Two chains meet in this model. The target is a polymerase beta nucleotidyltransferase domain-containing protein from Myxococcia, possibly just one domain of it: MDLEPARDRILREVSAVAVIYLFGSAARDDLHASSDVDLAFLADRPLDPVARFALQERIAGDLHRDVDLVDLRTASTVMRVQVIVGGQILFERDPAERALFEASALGAYARLNEARRDILEDVRRSGRVHG
The binder is a 93-residue helical miniprotein, and it starts out as: NFNFDDEYDEFKEELPSIIEALKSLVEEAIESGDEEDIEFFKNFIETMKRVIRDFASSGGISSDDEKWFENMLGEFDEKERLLEDKLREIERR

In silico complex, binder last:
Amino acid sequence: MDLEPARDRILREVSAVAVIYLFGSAARDDLHASSDVDLAFLADRPLDPVARFALQERIAGDLHRDVDLVDLRTASTVMRVQVIVGGQILFERDPAERALFEASALGAYARLNEARRDILEDVRRSGRVHG
Amino acid sequence: NFNFDDEYDEFKEELPSIIEALKSLVEEAIESGDEEDIEFFKNFIETMKRVIRDFASSGGISSDDEKWFENMLGEFDEKERLLEDKLREIERR
């Protein structure tokens, strides 16, 4: 699959993009004709959620596939790491900046993950957060 | 605004604690036998090592820091091997 149209549209429509990733099944070369394309970007400022959704739908048009577009500036630590670990970099403005973002996200995940897993197990057992 | 030196210093100070937290999570993944968790943490360690080596190859850090990072990366060697061995065991059946 040619992802240049998606990359180029993100760079055109979002100001000050630092990194763009392909992640999920498409990054593992497990893409079927009907599979979603999971994309993520990091920019200096968060993108307005309405603008992000509109951009997502335009990229879906470009690729003729459903697209999930994640704004890493506002994403959870878990989502950031799911993008980074096993993802493919489609664009990076500055490799040192990208590496530092990744280092920070991986570190935050390691510290938070035990606490988060404990909370999620409590939710599955007790339903306290599952509302 | 992004400030490389401030973020770098903070990461460097926290890295030993991050490594210890990761070792605990890796042990849990290996004990669980859950292939997805084991593969995830194998890839996590590989990503962390690549990220640190990208810093080192930039030429923007001191040789003392570069050596220090290599020592910290060595902390993962046993756990990484255990994860790889566990994946091979699961795939062989």

Everything here is computed, not measured: the structures are predictions, and the verdicts on binding are drawn from them.

The site on the target is mostly helical. One patch, around Val81, Ile84 and Val85, is greasy. A longer helical stretch offers small and apolar residues (Ala96, Ala99, Leu100, Ala103, Leu106, Gly107, Ala110) edged by charged ones (Glu97, Arg98, Glu102, Arg111, Glu114, Arg117). The binder covers it with its first two helices. From helix 1 and the loop before it, Phe2, Phe4, Glu7 and Phe11 gather near target Leu100 and its neighbors, while Glu14 pairs with target Arg111. From helix 2, Phe40, Phe41 and Phe44 reach target Tyr109, and Val51 and Phe55 lie over Ala99 and Ala103. Binder Arg50 and Asp54 form salt bridges with target Glu102 and Arg98.

All mutations below are in the binder, and each design is judged against the incumbent, the best one so far.

The first design changes helix 2 three times: F40L, F55L and G59R. Phe40 lies against target Val81, Val85 and Tyr109; Phe55 covers Ala99, Leu100 and Ala103; Gly59 has no steady contact. Is the trio harmful or helpful?

Helpful, apparently: predicted binding improves, and this design becomes the incumbent. Leu40 now only grazes target Tyr109, Leu55 keeps Leu100, and Arg59 finds no steady partner. Phe4 and Phe11 of the binder pick up extra contacts. Perhaps smaller side chains suit this surface of small residues, but the three mutations can't be separated here.

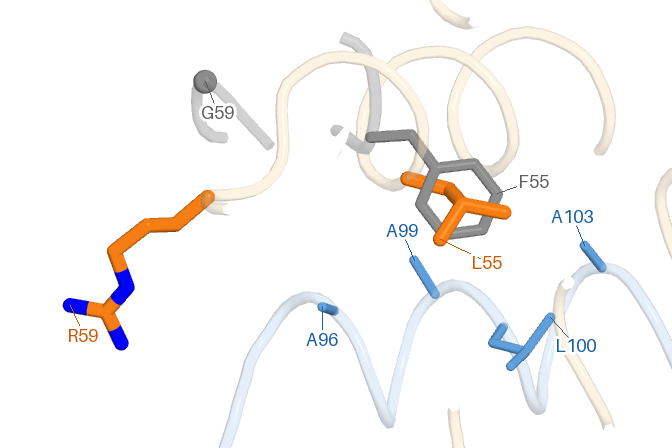
F55L and G59R in close-up, near target Ala96, Ala99, Leu100 and Ala103, with the old side chains gray, the new ones orange and the target's blue. Each close-up shows one of several predicted models, with close polar atoms joined by dashes; a bond that most other predictions lack is treated as absent in the text.

Next come three mutations along helix 1: F4V, E14Q and L25E. Phe4 packs against target Ala96, Glu97 and Leu100, Glu14 holds its salt bridge with Arg111, and Leu25 rests on Ala110 and Asn113. Does this variant outperform the incumbent at binding?

No, the two are predicted to perform alike, so the incumbent stays. Val4 keeps only Leu100, Gln14 barely meets Arg111, and Glu25 brushes Glu114, a fellow acid. On contacts alone one might expect a loss. Binder Arg50 does regain its salt bridge with target Glu102, which may offset some of it.

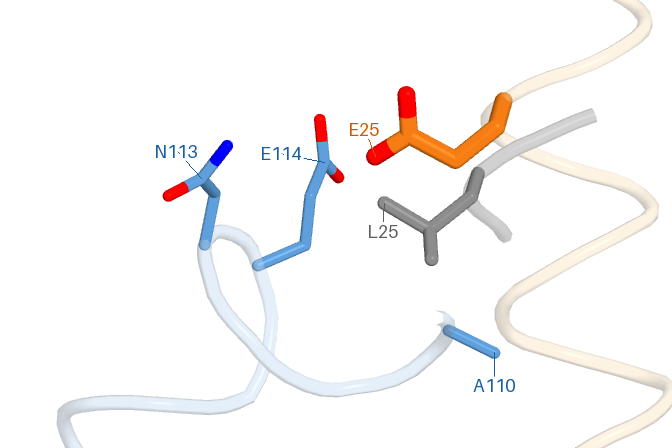
L25E in close-up, with target Ala110, Asn113 and Glu114.

E70S falls on helix 3, away from the interface, where Glu70 has no steady contact with the target. Choose one label: beneficial, detrimental or neutral.

Neutral, by prediction, and the incumbent stands. Ser70 touches nothing on the target either, which fits the result. Elsewhere binder Arg59 now pairs with target Asp94, while Phe4 and Phe11 lose some of their contacts, a reminder that small shifts between models need not change the verdict.

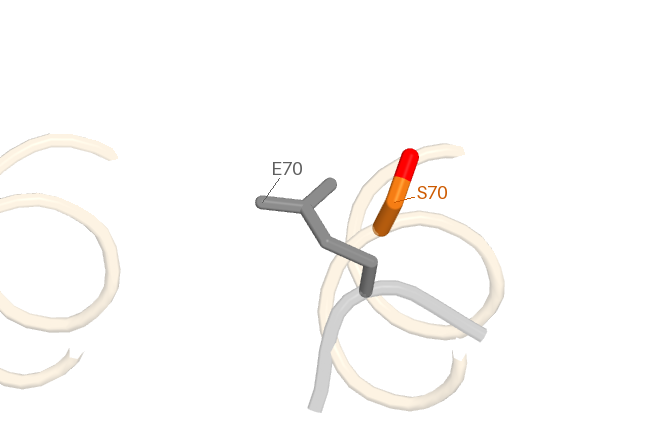
E70S in close-up, with no target residue near enough to be drawn.

E7F swaps an acid for a large aromatic ring on helix 1, where Glu7 only skims target Leu100. Would you expect it to loosen this binder's hold on the target?

Yes, the hold is predicted to loosen, and the incumbent is kept. Phe7 does pack on Leu100, so the direct contact grows. Phe4 and Phe11 lose contacts, but E70S shows the same losses at no cost, so the contacts don't explain this result.

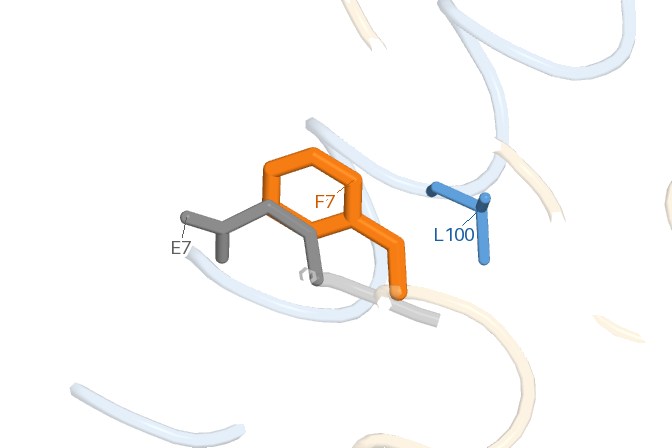
E7F in close-up, beside target Leu100.

Now Y8H, E14I and I52P together. Tyr8 and Ile52 make only marginal contact, with target Leu100 and Ala103 respectively, while Glu14 holds Arg111. Is the combination harmful or helpful?

Harmful, apparently, and by a large margin; the incumbent is unchanged. His8 and Pro52 have no steady contact, and Ile14 gives up the salt bridge for a light touch on Ala103. Proline within a helix tends to disturb it, and an uncharged side chain can't pair with arginine. Either could contribute, but the trio doesn't say which matters.

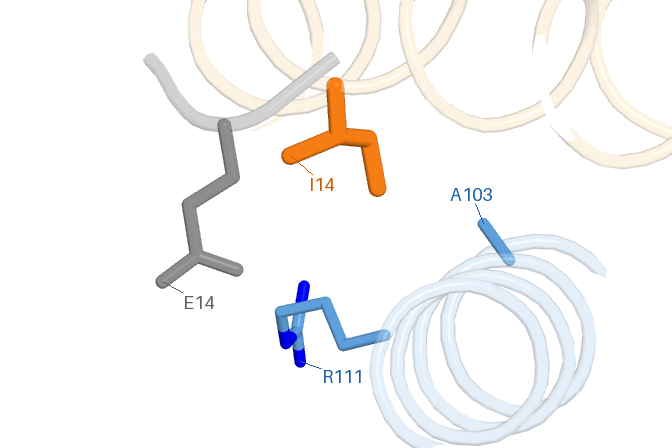
E14I in close-up, with target Ala103 and Arg111.

N1I alters the very first residue, in the loop ahead of helix 1, where Asn1 lightly touches target Asp44 and Arg45. Does this variant outperform the incumbent at binding?

No, they are predicted to perform alike, and the incumbent carries on. Ile1 has no steady contact with the target. Since Asn1 had so little to lose, the chain end probably contributes little.

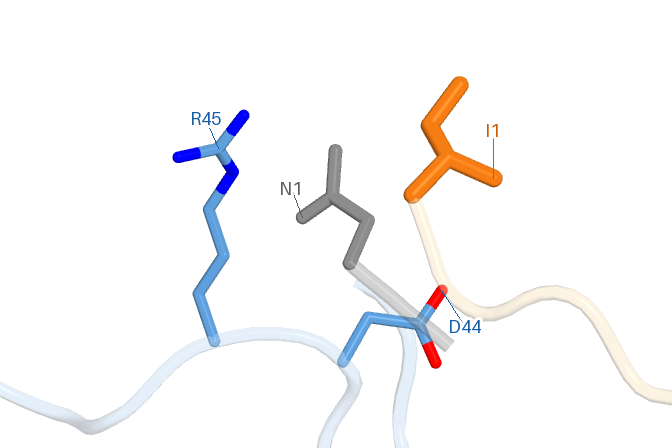
N1I in close-up, near target Asp44 and Arg45.

A21N puts a larger, polar side chain on helix 1, where Ala21 sits against target Ala110 and Glu114. Beneficial, detrimental or neutral?

Neutral, by prediction, so the incumbent remains. Asn21 stays against Glu114 but leaves Ala110, and Leu25 lets go of Ala110 too. A polar side chain beside a charged residue is a reasonable exchange for a small apolar contact, which may be why nothing changes overall.

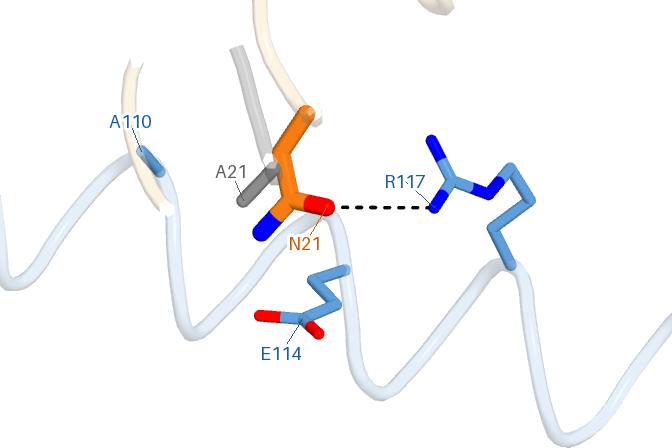
A21N in close-up, with target Ala110, Glu114 and Arg117.

E14I returns, this time alone. Glu14 forms the salt bridge with target Arg111. Would you expect the mutation to loosen the binder's hold?

Yes, it is predicted to loosen it, and the incumbent is retained. Ile14 barely touches Arg111. The likely reason is the lost charge pairing: isoleucine offers a positively charged partner nothing in return. So E14I is costly by itself, though the drop here is smaller than when Y8H and I52P came with it.

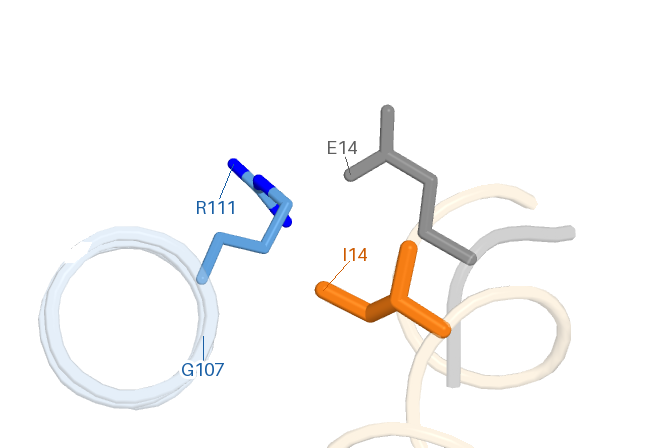
E14I in close-up, with target Gly107 and Arg111.

V51I is a modest change in the middle of helix 2. Val51 packs against target Ala99, Glu102 and Ala103. Is it harmful or helpful?

Helpful, apparently: predicted binding improves, and the V51I design takes over as the incumbent. Ile51 touches the same three residues. It is slightly larger and just as greasy, so it probably fills the space beside the alanines better. Some neighboring contacts come and others go, with no clear balance.

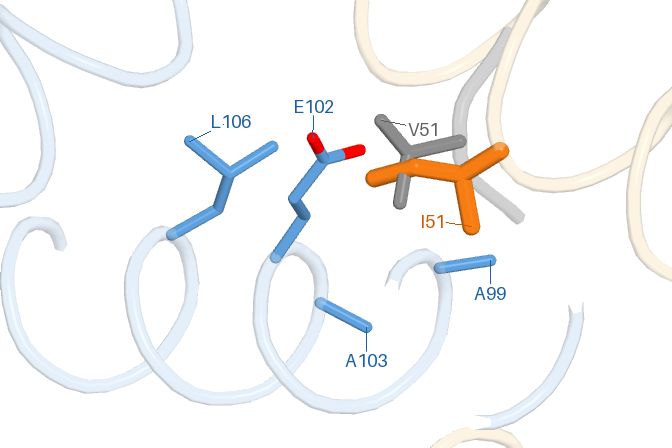
V51I in close-up, with target Ala99, Glu102, Ala103 and Leu106.

On this new background come N1H, A21T and L55F. Asn1 has no steady contact, Ala21 packs on target Ala110, and Leu55 covers Ala96, Ala99 and Leu100. Does the variant outperform the incumbent?

No, it is predicted to underperform, and the incumbent holds its place. Thr21 gains a hydrogen bond to target Glu114, yet the design still slips. Phe55 loses Ala96, and binder Phe11 loses Leu100. A bulkier ring at 55 may crowd its surroundings, though three mutations share the blame.

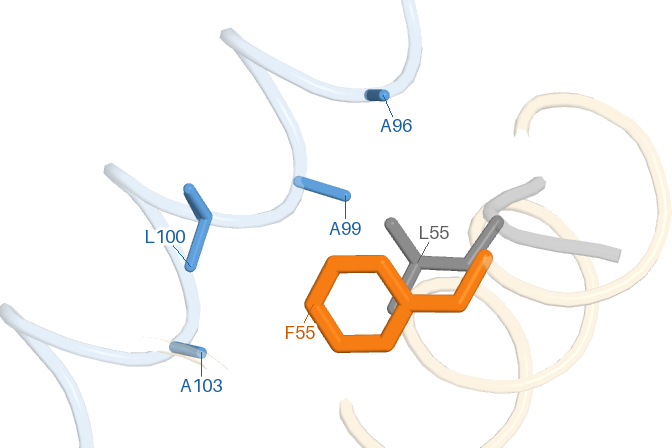
L55F in close-up, with target Ala96, Ala99, Leu100 and Ala103.

A21T and L55F appear again, now with S24I. Ala21 and Leu55 have the contacts just described, and Ser24 barely reaches target Arg117. Beneficial, detrimental or neutral?

Detrimental, by prediction, and the incumbent stays. Ile24 packs on Arg117 and Thr21 stays on Ala110, while Phe55 again drops Ala96. Several contacts are gained elsewhere, so counting them would mislead. Isoleucine gives an arginine no charge to pair with, but its share of the loss is unknown.

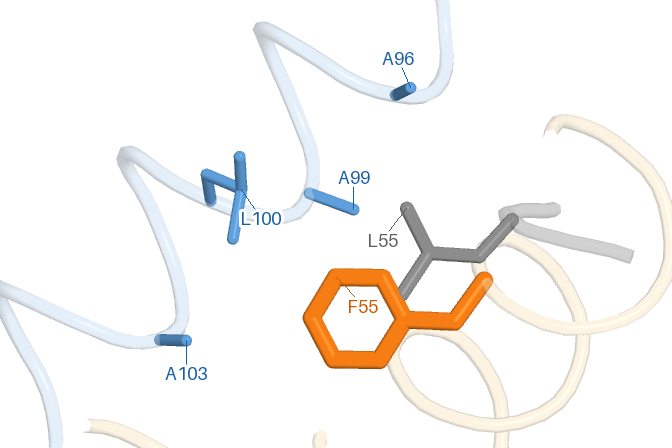
L55F in close-up, from the design that also carries A21T and S24I, with target Ala96, Ala99, Leu100 and Ala103.

This design joins N1H and E7L to L55F. Asn1 is without steady contact, Glu7 packs on target Leu100, and Leu55 covers Ala96, Ala99 and Leu100. Would you expect the trio to loosen the binder's hold?

Yes, and the predicted loss is large; the incumbent is kept. Leu7 still packs on Leu100 and His1 still touches nothing steadily. Phe55 loses Ala96, and Phe11 loses Leu100 once more. The pattern at 55 is suggestive, but this design can't settle it.

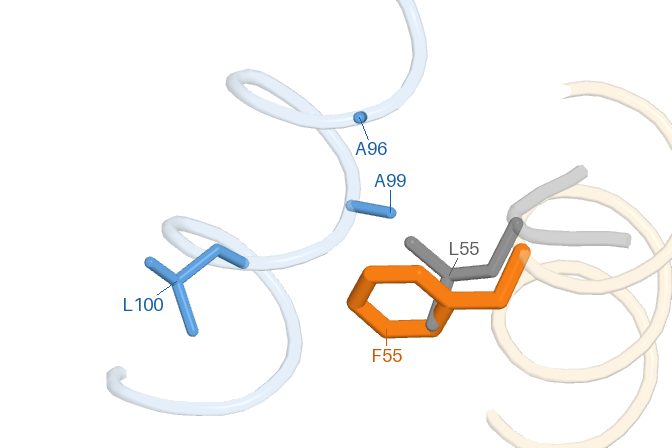
L55F in close-up, from the design that also carries N1H and E7L, with target Ala96, Ala99 and Leu100.

So here is L55F by itself, with Leu55 starting from the same contacts with target Ala96, Ala99 and Leu100. Is it harmful or helpful?

Harmful, apparently, and strongly so; the incumbent remains. Phe55 keeps Ala99 and Leu100 but not Ala96, and binder Phe11 again loses Leu100. With nothing else changed, the predicted cost belongs to this mutation. The larger, rigid ring probably fits less well than leucine among these neighbors.

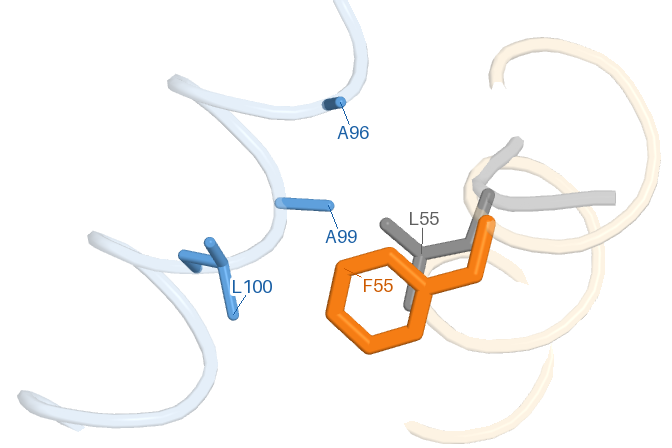
L55F as a single mutation in close-up, with target Ala96, Ala99 and Leu100.

E28P, L40Y and S58G are spread over both helices. Glu28 skims target Arg117, Leu40 skims Val85 and Tyr109, and Ser58 packs on Pro95. Does this variant outperform the incumbent?

No, it is predicted to underperform badly, and the incumbent is untouched. The model doesn't place this binder reliably, so no new contacts can be read. Proline and glycine both tend to weaken helices, which may be part of the trouble, but the three effects can't be told apart.

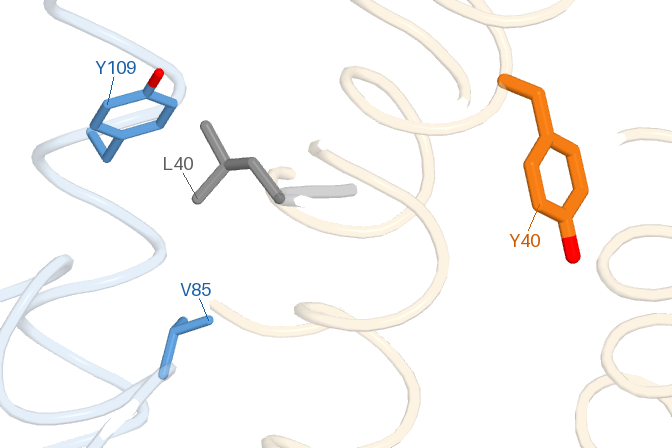
L40Y in close-up, with the variant laid onto the earlier design's pose, near target Val85 and Tyr109.

Another trio: S24Q, T47L and L55I. Ser24 barely touches target Arg117, Thr47 packs on Leu106, and Leu55 covers Ala96, Ala99 and Leu100. Beneficial, detrimental or neutral?

Neutral, by prediction, and the incumbent stays. Gln24 forms a hydrogen bond with Arg117, and Leu47 spreads onto Ile84 and Val85. Ile55 loses Ala96, as phenylalanine did, but Phe11 keeps Leu100 this time. Isoleucine is close to leucine in size and greasiness, so it may be an easier substitute, unless its partners are hiding a cost.

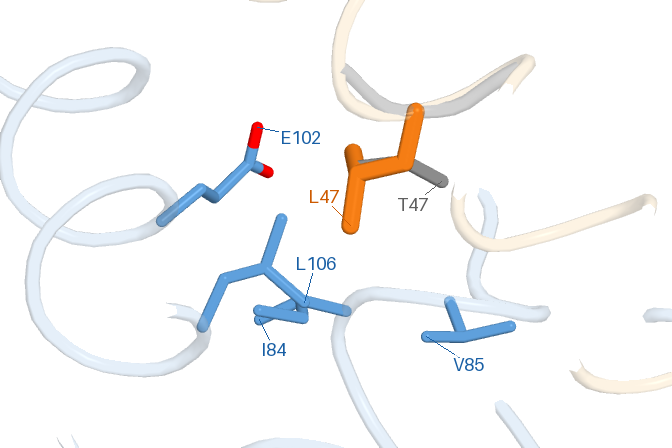
T47L in close-up, with target Ile84, Val85, Glu102 and Leu106.

F2Y, E14Y and F44L change two aromatic residues and the acid at 14. Phe2 packs on target Glu97 and Leu100, Glu14 pairs with Arg111, and Phe44 covers Val81, Leu106 and Tyr109. Would you expect them to loosen the binder's hold?

Yes, the hold is predicted to loosen, and the incumbent is kept. Tyr2 trades Leu100 for Asp44, Tyr14 has no steady contact, and Leu44 loses Val81. Losing the charge at 14 is a likely contributor, given E14I alone, but the other two may matter as well.

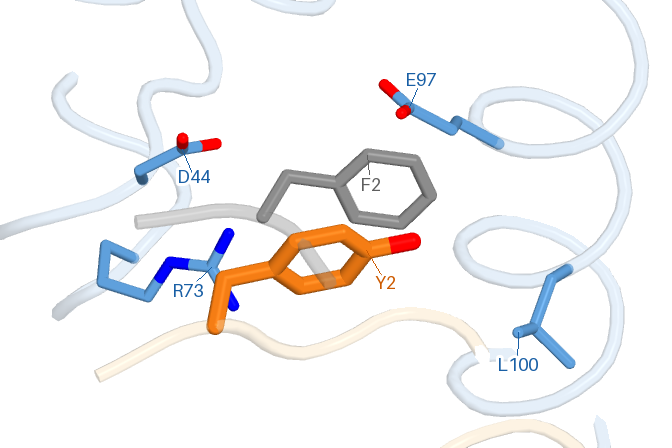
F2Y in close-up, with the old binder laid onto the new pose, near target Asp44, Arg73, Glu97 and Leu100.

The best design overall is therefore the V51I one, which carries F40L, V51I, F55L and G59R relative to the start and is predicted to bind far better than it: NFNFDDEYDEFKEELPSIIEALKSLVEEAIESGDEEDIELFKNFIETMKRIIRDLASSRGISSDDEKWFENMLGEFDEKERLLEDKLREIERR

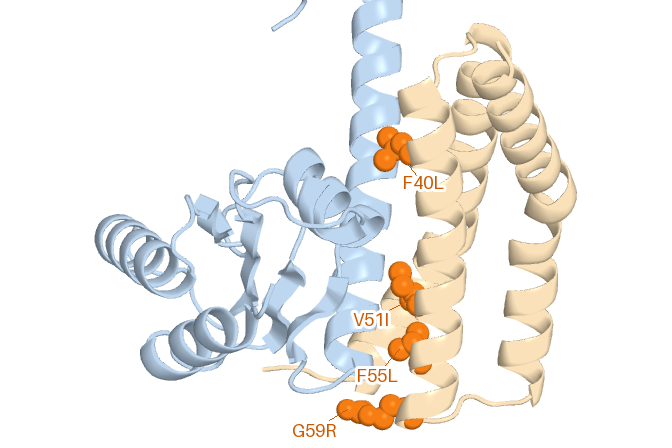
The whole final complex, with the target pale blue, the binder pale orange and the side chains that differ from the start shown as orange spheres.

What does this target want from a binder? The predictions favor a snug, greasy helix 2 over target Ala96, Ala99, Leu100 and Ala103. Position 51 does better with isoleucine than valine. Position 55 wants a mid-sized aliphatic side chain: leucine serves well, phenylalanine alone is costly, and isoleucine passes in company.

Position 14 should answer target Arg111. Glutamate does so with its charge; isoleucine alone costs binding, tyrosine sits in a losing trio, and glutamine gets by in a neutral one. Position 7, at the edge of Leu100, is better left as glutamate than made phenylalanine, even though the ring makes more contact.

Other preferences are less certain. Phe2 and Phe44 give broad apolar cover, and replacing them together, along with Glu14, goes badly. Leu40 and Arg59 arrive in a winning trio; in the final model Arg59 pairs with target Asp94, a sensible match of charges, but its own contribution is untested. Positions 1, 21 and 70 tolerate the single changes tried there.

As for what to avoid, the predictions disfavor extra bulk at 55 and loss of the acid at 14 to a greasy residue. Proline inside the helices appears only in designs that fail heavily, always with other mutations, so caution is wiser than certainty. And more contacts don't guarantee a better prediction: fit and charge matching are the safer guides.